Engineer: The target is a plasmid stabilization protein from Asticcacaulis, possibly just one domain of it, and the binder is a nanobody.

Target sequence: MMVFITRQALADLEDIADFIAQDSPVQAVRFALELKGFCLGLGDRPRGYAQIEGLGEFRRAPYGNYSVFYRLAGADLRISRILHSARLVNADILTD

Starting design: EVQLVESGGGLVQAGGSLRLSCVASGITDRSPIQAWYRQPPGNERDWVATILRRRTAYADSVKGRFTVSRDNAKNTLYLQMNSLEPEDTATYYCWDFYDDIWGQGTLVTVSS

Computed backbone of the complex, before any changes:
């Protein structure tokens, strides 16, 4: 499936990179590129992760300390948010 | 679509300075993550410098000599290169994280 990374998910990637860059700017860029590549790779197995109970059609793919939230929309896989795994999530935060 | 165009390359003697520019055109939300890479003749493309929303990062080989900056009003990324060495000879490319695109490159030649 074609993967579309939403504007909000790209902003999440940039925020993650800024956070890591406090300690290591080199690692920040490397991690952001790896995480973006992981997101793009979800298109190979769109249903590889289960739907989240109570959050409609959203699915969660873990990557390190982060969770990639996505949904299937027609022919596309849409990356909605990329959040730290300890963060509490609800439908409002995923639909932005 | 978004296009990146590098400029400012040329021939310079060792110890000299150049300022590279990378102008972005087209409709986009510009990512705060942008970078410079370089490809020495006959070699692989190497990372040079990255600018993030609040930070910059440099390869060890250029640290203290190169400075990355940007002017968002002009959609332009800069690379100030000082104390140039012959080993800095390469084609320099800009890169944008959001669109994952490259410019065409600008050649820098540093003579001894």
């Amino acid at each position: 499936m074609m993967v579309f990374i939403t504007r909000q998910a790209l902003a999440d990637l940039e925020d993650i990179a800024d956070f890591i860059a406090q300690d290591s700017p080199v690692q920040a860029v490397r991690f952001a590129l790896e995480l973006k590549g992981f997101c793009l790779g979800l298109g190979d197995r769109p249903r590889g992760y289960a739907q989240i109970e109570g959050l409609g059609e959203f699915r969660r793919a873990p990557y390190g300390n982060y969770s990639v939230f996505y949904r299937l929309a027609g022919a596309d896989l849409r990356i909605s948010r990329i959040l730290h795994s300890a963060r509490l999530v609800n439908a409002d935060i995923l639909t932005d | 679509e978004v296009q990146l165009v590098e400029s400012g390359g040329g021939l310079v003697q060792a110890g000299g300075s150049l300022r590279l520019s990378c102008v972005a055109s087209g409709i986009t939300d510009r990512s705060p993550i942008q970078a410079w890479y370089r490809q020495p003749p006959g070699n692989e493309r190497d990372w040079v410098a990255t600018i993030l929303r609040r930070r910059t990062a440099y390869a060890d080989s250029v640290k203290g000599r190169f400075t990355v900056s940007r002017d968002n009003a002009k959609n332009t990324l800069y690379l100030q290169m000082n104390s140039l060495e012959p080993e800095d000879t390469a084609t320099y490319y800009c890169w944008d994280f959001y669109d994952d695109i490259w410019g065409q490159g600008t050649l820098v030649t540093v003579s001894s």

How do they sit together?

Analyst: All structures and binding effects here are computed, not measured. Numbering is sequential along each chain, with no antibody scheme. The binder's CDR1 meets target R7 and E14. CDR2 forms salt bridges with target D15 and D18 and covers A17, A21, Q22, P25 and V29. Framework W47 touches target V26, while CDR3 lies against target L10, L13, A32, L33 and K36.

Engineer: What happens with D to S at position 29 and S to G at position 31, in CDR1?

Analyst: The predicted effect is neutral, so the parent sequence stays. The salt bridge to target R7 and hydrogen bond to E14 both disappear, suggesting neither is essential.

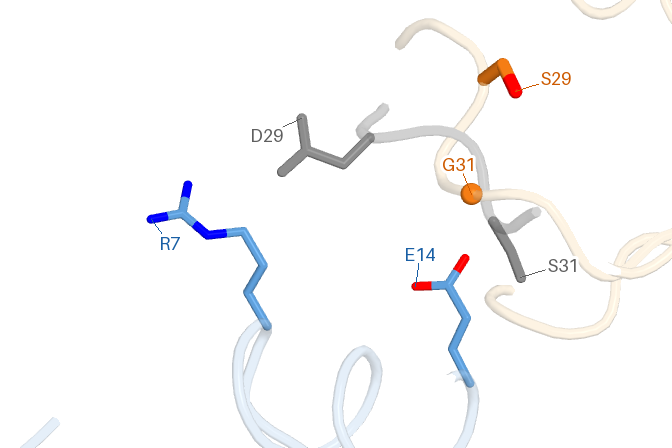
Binder replacements D29S and S31G near target R7 and E14, with old side chains gray, new ones orange and target residues blue. Throughout, dashed lines are the polar contacts of just the one model drawn; only those that persist from model to model count as bonds in the text.

Engineer: And L to A at position 52, in CDR2?

Analyst: That is predicted to destabilize the complex severely. Leucine rests on target A17, whereas the variant has no reliable placement. Alanine is probably too short to fill that space.

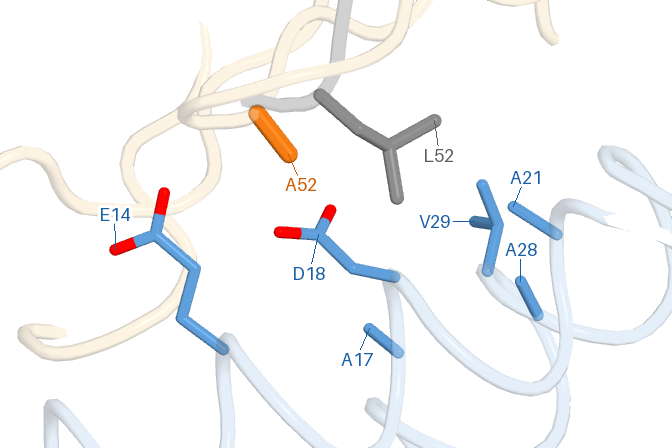
Binder replacement L52A, with target A17, D18 and A21.

Engineer: What about I to N at position 33, in CDR1, with D to Q at position 100, in CDR3?

Analyst: The predicted effect is strongly negative, and the binding geometry becomes uncertain. Binder I33 only grazes target E14 and A17, and binder D100 grazes K36, so these contacts don't explain the loss.

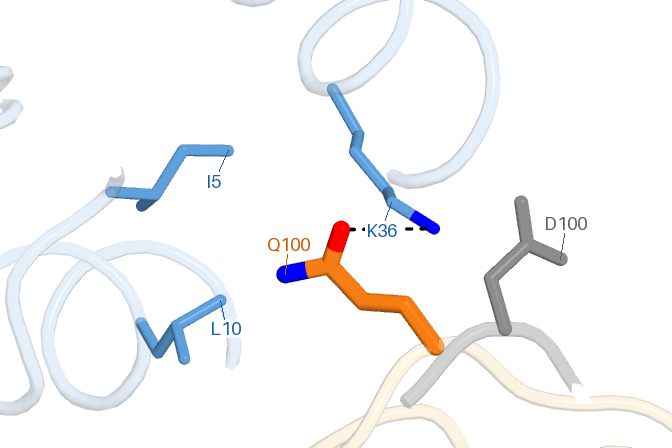
Binder replacement D100Q, with target I5, L10 and K36.

Engineer: Take P to Y at position 32, in CDR1, and A to Y at position 57, in CDR2.

Analyst: This variant is predicted to stabilize the complex and becomes the parent sequence. Binder Y32 lies against target E14, as proline did. Binder Y57 keeps target P25, reaches A21 and hydrogen-bonds to D18, whose salt bridge passes from binder R53 to R55. Either tyrosine could be responsible.

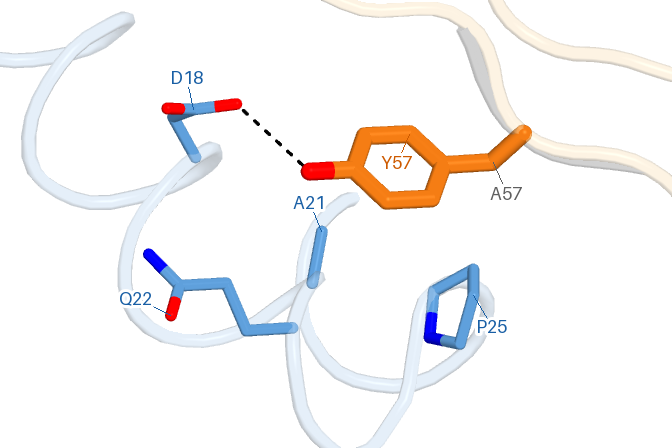
Binder replacement A57Y, with the old binder overlaid on the new pose, near target D18, A21 and P25.

Engineer: Suppose CDR2 takes L to W at position 52, R to V at 54, R to L at 55 and Y to K at 57.

Analyst: The predicted effect is negative. Tryptophan covers more of the target than leucine, but the arginines' salt bridges to target D15 and D18 go, as does the tyrosine's hydrogen bond to D18. Losing those polar partners may outweigh the extra coverage.

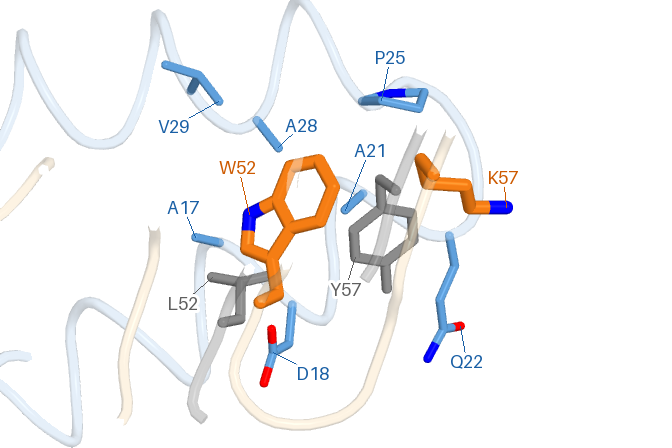
Binder replacements L52W and Y57K, with target A17, D18, A21 and P25.

Engineer: How does L to K at position 52 fare alone?

Analyst: It is predicted to destabilize the complex greatly, leaving no dependable pose. Leucine sits against target E14, A17 and D18. Despite those acids, the spot seems to need nonpolar bulk, and burying a charge is costly.

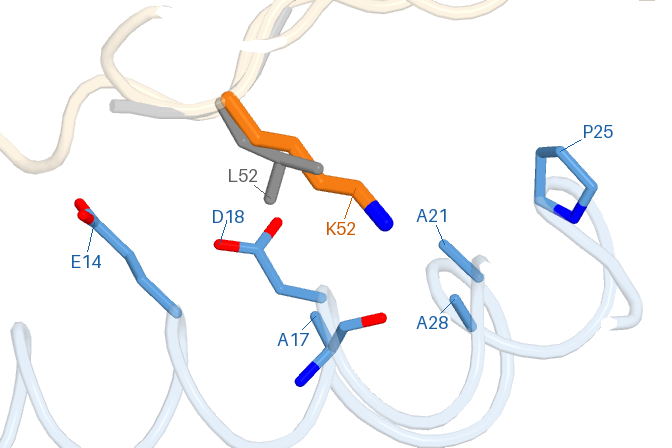
Binder replacement L52K, with target E14, A17 and D18.

Engineer: What of Y to N at position 32 with T to Y at position 50, in CDR2?

Analyst: The predicted effect is positive, and both carry forward. Binder N32 adds side-chain and backbone hydrogen bonds to target E14. Where threonine only brushed target V29, binder Y50 settles against V29 and P25, a nonpolar surface suited to a ring. This variant alone can't apportion the credit.

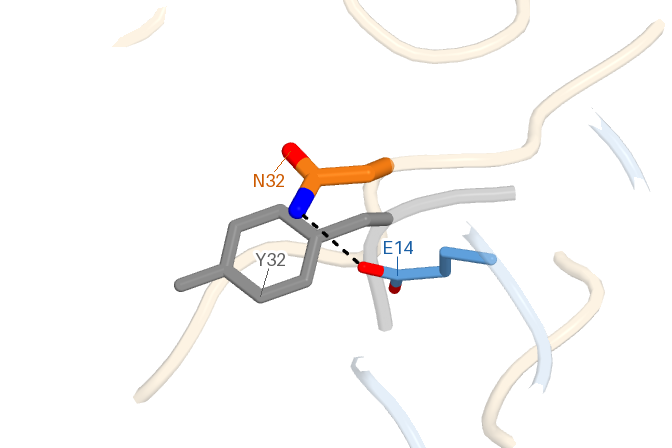
Binder replacement Y32N beside target E14.

Engineer: And reversing one, N to Y at position 32?

Analyst: That is predicted to stabilize the complex further, giving a new parent sequence. Tyrosine keeps the backbone hydrogen bond and packing with target E14, while the side-chain bond goes. Binder Y50 also reaches target V26, and binder R54 pairs with D15. The previous gain therefore appears to come from Y50.

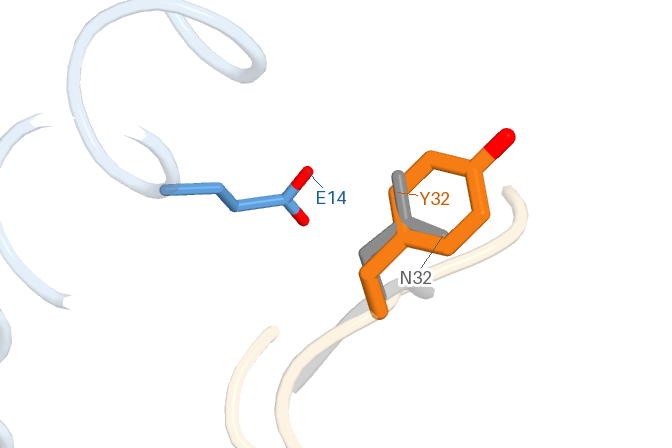
Binder replacement N32Y beside target E14.

Engineer: What does Y to A at position 57 do?

Analyst: The predicted effect is negligible, and the parent sequence stands. Alanine keeps target P25 but loses A21, which binder R55 picks up. Neighbors seem able to compensate for the missing ring.

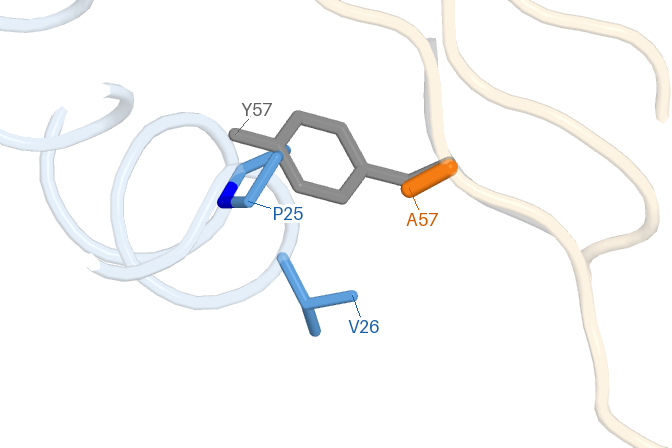
Binder replacement Y57A, with the old binder overlaid on the new pose, near target P25 and V26.

Engineer: Consider Y to K at position 57 with F to V at position 97, in CDR3.

Analyst: Together they are predicted to destabilize the complex sharply, and no trustworthy pose emerges. In the parent sequence, binder F97 lies against target A32, L33 and K36. Valine may be too small there, though lysine, replacing a ring on target A21 and P25, could share the blame.

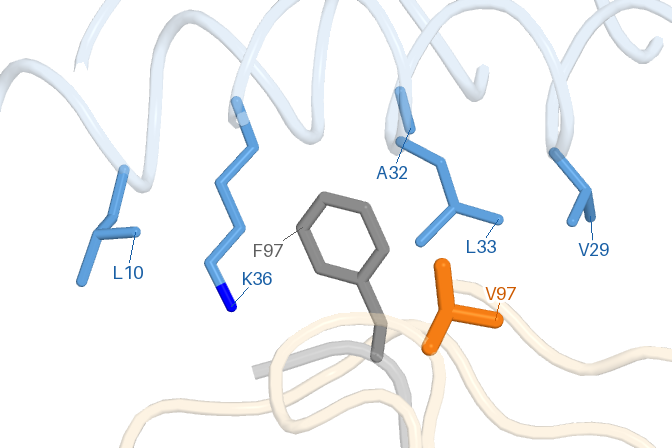
Binder replacement F97V, with target A32, L33 and K36.

Engineer: How about Q to M at position 34, R to F at 55, Y to A at 57 and Y to R at 98, spanning all three loops?

Analyst: The predicted effect is positive, so all four enter the parent sequence. Binder F55 covers target A21, Q22 and P25, where arginine only skimmed D18, and binder R54 now pairs with D18. Binder R98 keeps tyrosine's contacts with target L10 and K36, adding a salt bridge to E14. Binder A57 retains target P25, and position 34 has no lasting contact before or after. F55 and R98 are plausible contributors, but neither is isolated here.

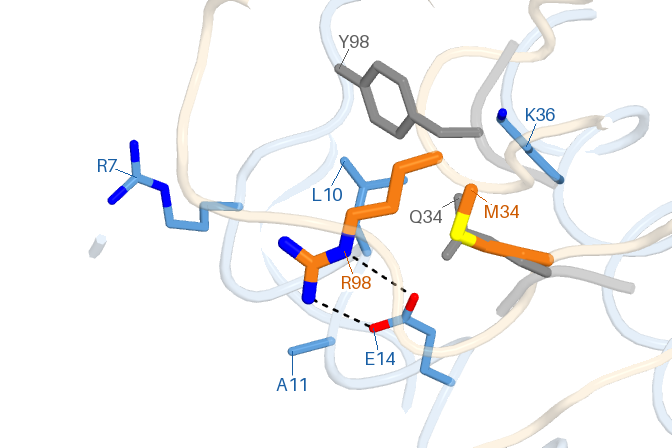
Binder replacements Y98R and Q34M, with target L10, E14 and K36.

Engineer: What follows from Y to D at position 32, Y to T at 50, F to R at 55 and R to F at 98?

Analyst: A large negative effect is predicted. Binder positions 50 and 55 give up most of their packing around target P25, V26 and V29. Position 98 loses its salt bridge to target E14, and binder D32 brings a like charge near that glutamate. The losses may add up.

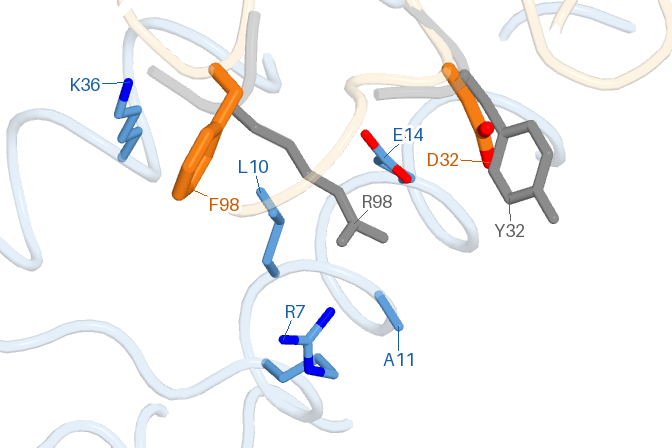
Binder replacements R98F and Y32D, with target L10, E14 and K36.

Engineer: And just R to Y at position 98?

Analyst: This is predicted to destabilize the complex. Tyrosine keeps target L10 and K36 and even hydrogen-bonds to the backbone of I5, but loses E14. That suggests arginine's charge pairing matters more.

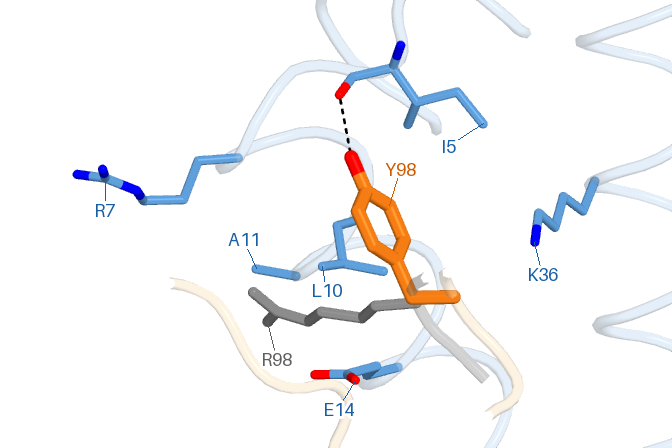
Binder replacement R98Y, with target I5, L10, E14 and K36.

Engineer: Take Y to G at position 50, R to N at 54, F to M at 55 and R to E at 98.

Analyst: The predicted effect is heavily negative. The binder shifts, with positions 50 and 54 losing hold of target V26, V29 and D18. Methionine keeps target A21 and P25, but binder E98 faces target E14, probably turning attraction into repulsion.

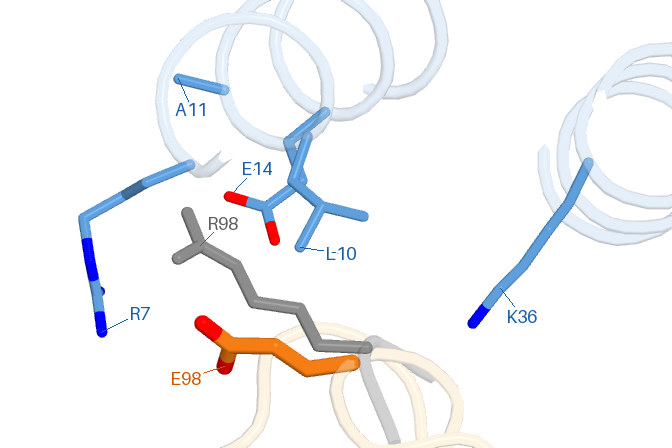
Binder replacement R98E, with target L10, E14 and K36.

Engineer: What about D to L at position 29, F to D at 55, F to N at 97 and D to W at 100?

Analyst: They are predicted to destabilize the complex markedly, with no credible placement. Polar groups replace rings that covered target A21, P25, L13 and L33, a likely cost. The aspartate pairing with target R7 also goes, so no single cause stands out.

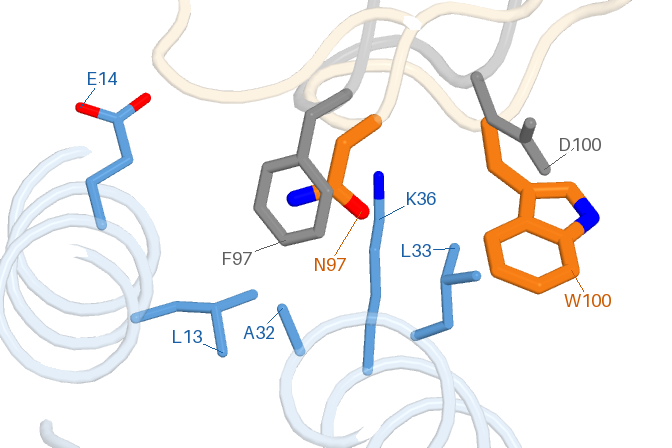
Binder replacements F97N and D100W, with target L13, A32, L33 and K36.

Engineer: And L to Q at position 52 with R to Y at position 53?

Analyst: Here the predicted effect is strongly negative. Glutamine only skims target A17 and V29, where leucine sat snugly, and tyrosine forfeits the salt bridge to target D15. This fits a nonpolar preference at 52, although either replacement could contribute.

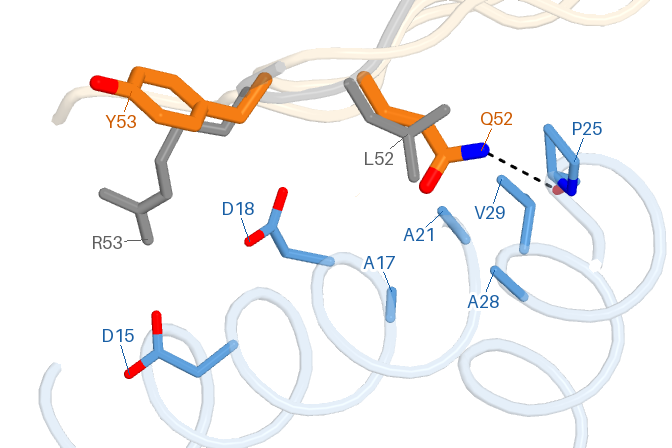
Binder replacements L52Q and R53Y, with target D15, A17, D18 and V29.

Engineer: What about S to E at position 31 and Y to D at position 32?

Analyst: Essentially no change is predicted, and the parent sequence remains. Both hydrogen bonds from these positions to target E14 vanish, and binder D32 sits near its like charge. The contacts don't explain this tolerance.

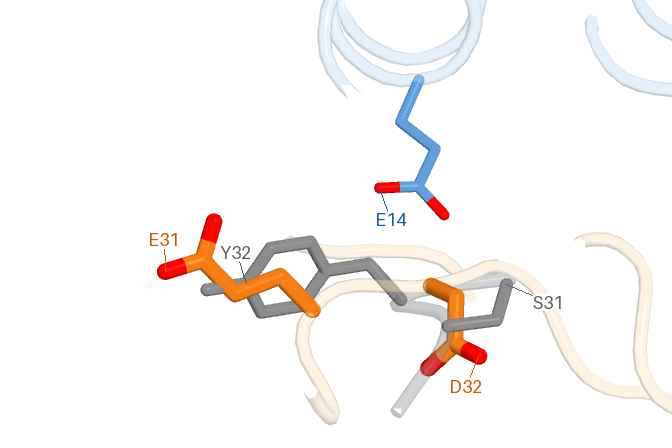
Binder replacements S31E and Y32D beside target E14.

Engineer: How do F to L at position 55 and T to H at position 56 fare?

Analyst: The pair is predicted to destabilize the complex. Leucine keeps target A21 and P25 but loses Q22, while histidine, like threonine, hardly reaches P25. Reduced coverage at 55 is a possible cause.

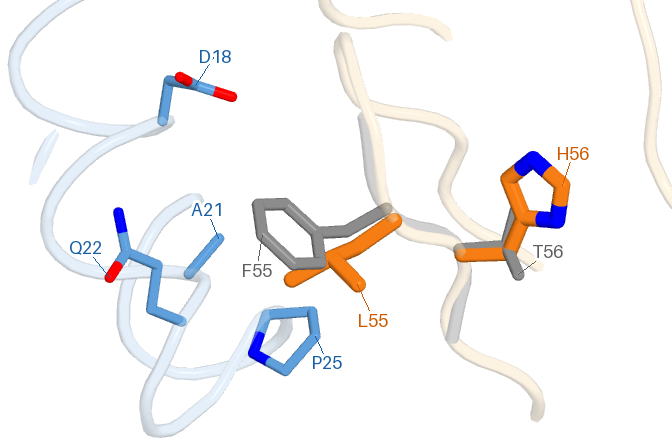
Binder replacements F55L and T56H, with target A21, Q22 and P25.

Engineer: Consider D to Y at position 29, Y to A at 32, F to H at 55 and R to W at 98.

Analyst: The predicted effect is negative. Alanine and histidine preserve the old contacts, and histidine adds a hydrogen bond to target D18. However, position 29 loses target R7, and tryptophan offers target E14 a hydrogen bond in place of a salt bridge, perhaps a poorer substitute.

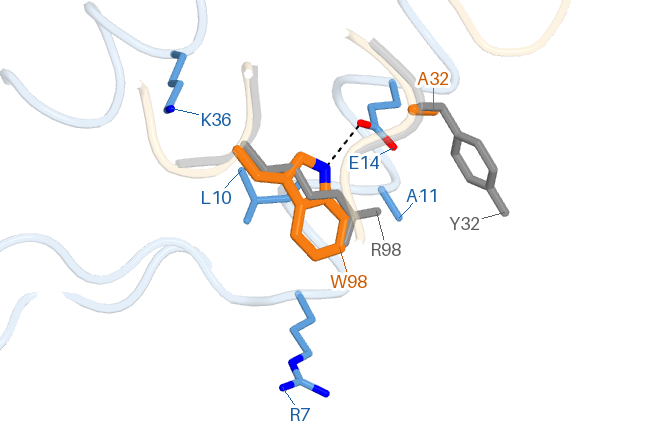
Binder replacements R98W and Y32A, with target L10, E14 and K36.

Engineer: Which design comes out best?

Analyst: The one with Y32, M34, Y50, F55 and R98 as its differences from the start. It is predicted to bind far better, with a confidently modelled interface.

Final sequence: EVQLVESGGGLVQAGGSLRLSCVASGITDRSYIMAWYRQPPGNERDWVAYILRRFTAYADSVKGRFTVSRDNAKNTLYLQMNSLEPEDTATYYCWDFRDDIWGQGTLVTVSS

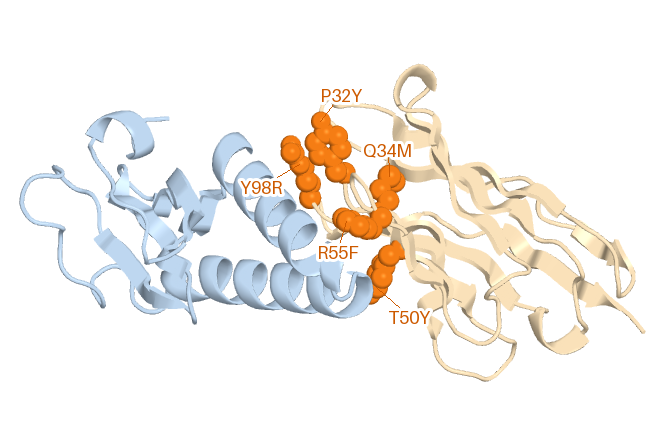
The final complex, with the target pale blue, the binder pale orange and side chains differing from the start as orange spheres.

Engineer: So what does this target want from a binder?

Analyst: The predictions favor nonpolar cover for its helical face, with positive charges beside its acids. Single replacements support binder L52 on target A17 and V29, Y50 on V26 and V29, and R98 paired with E14. They also prefer tyrosine to asparagine at 32, though that position tolerates aspartate alongside E31.

Grouped replacements suggest keeping binder F55 over target A21, Q22 and P25, F97 against L13, A32 and L33, and arginines at 53 and 54 for target D15 and D18. Binder positions 29 and 31 look forgiving, and 57 takes alanine or tyrosine.

The predictions argue against tiny or polar residues at binder position 52, shrinking the rings at 50, 55 and 97, and removing or reversing the charge at 98.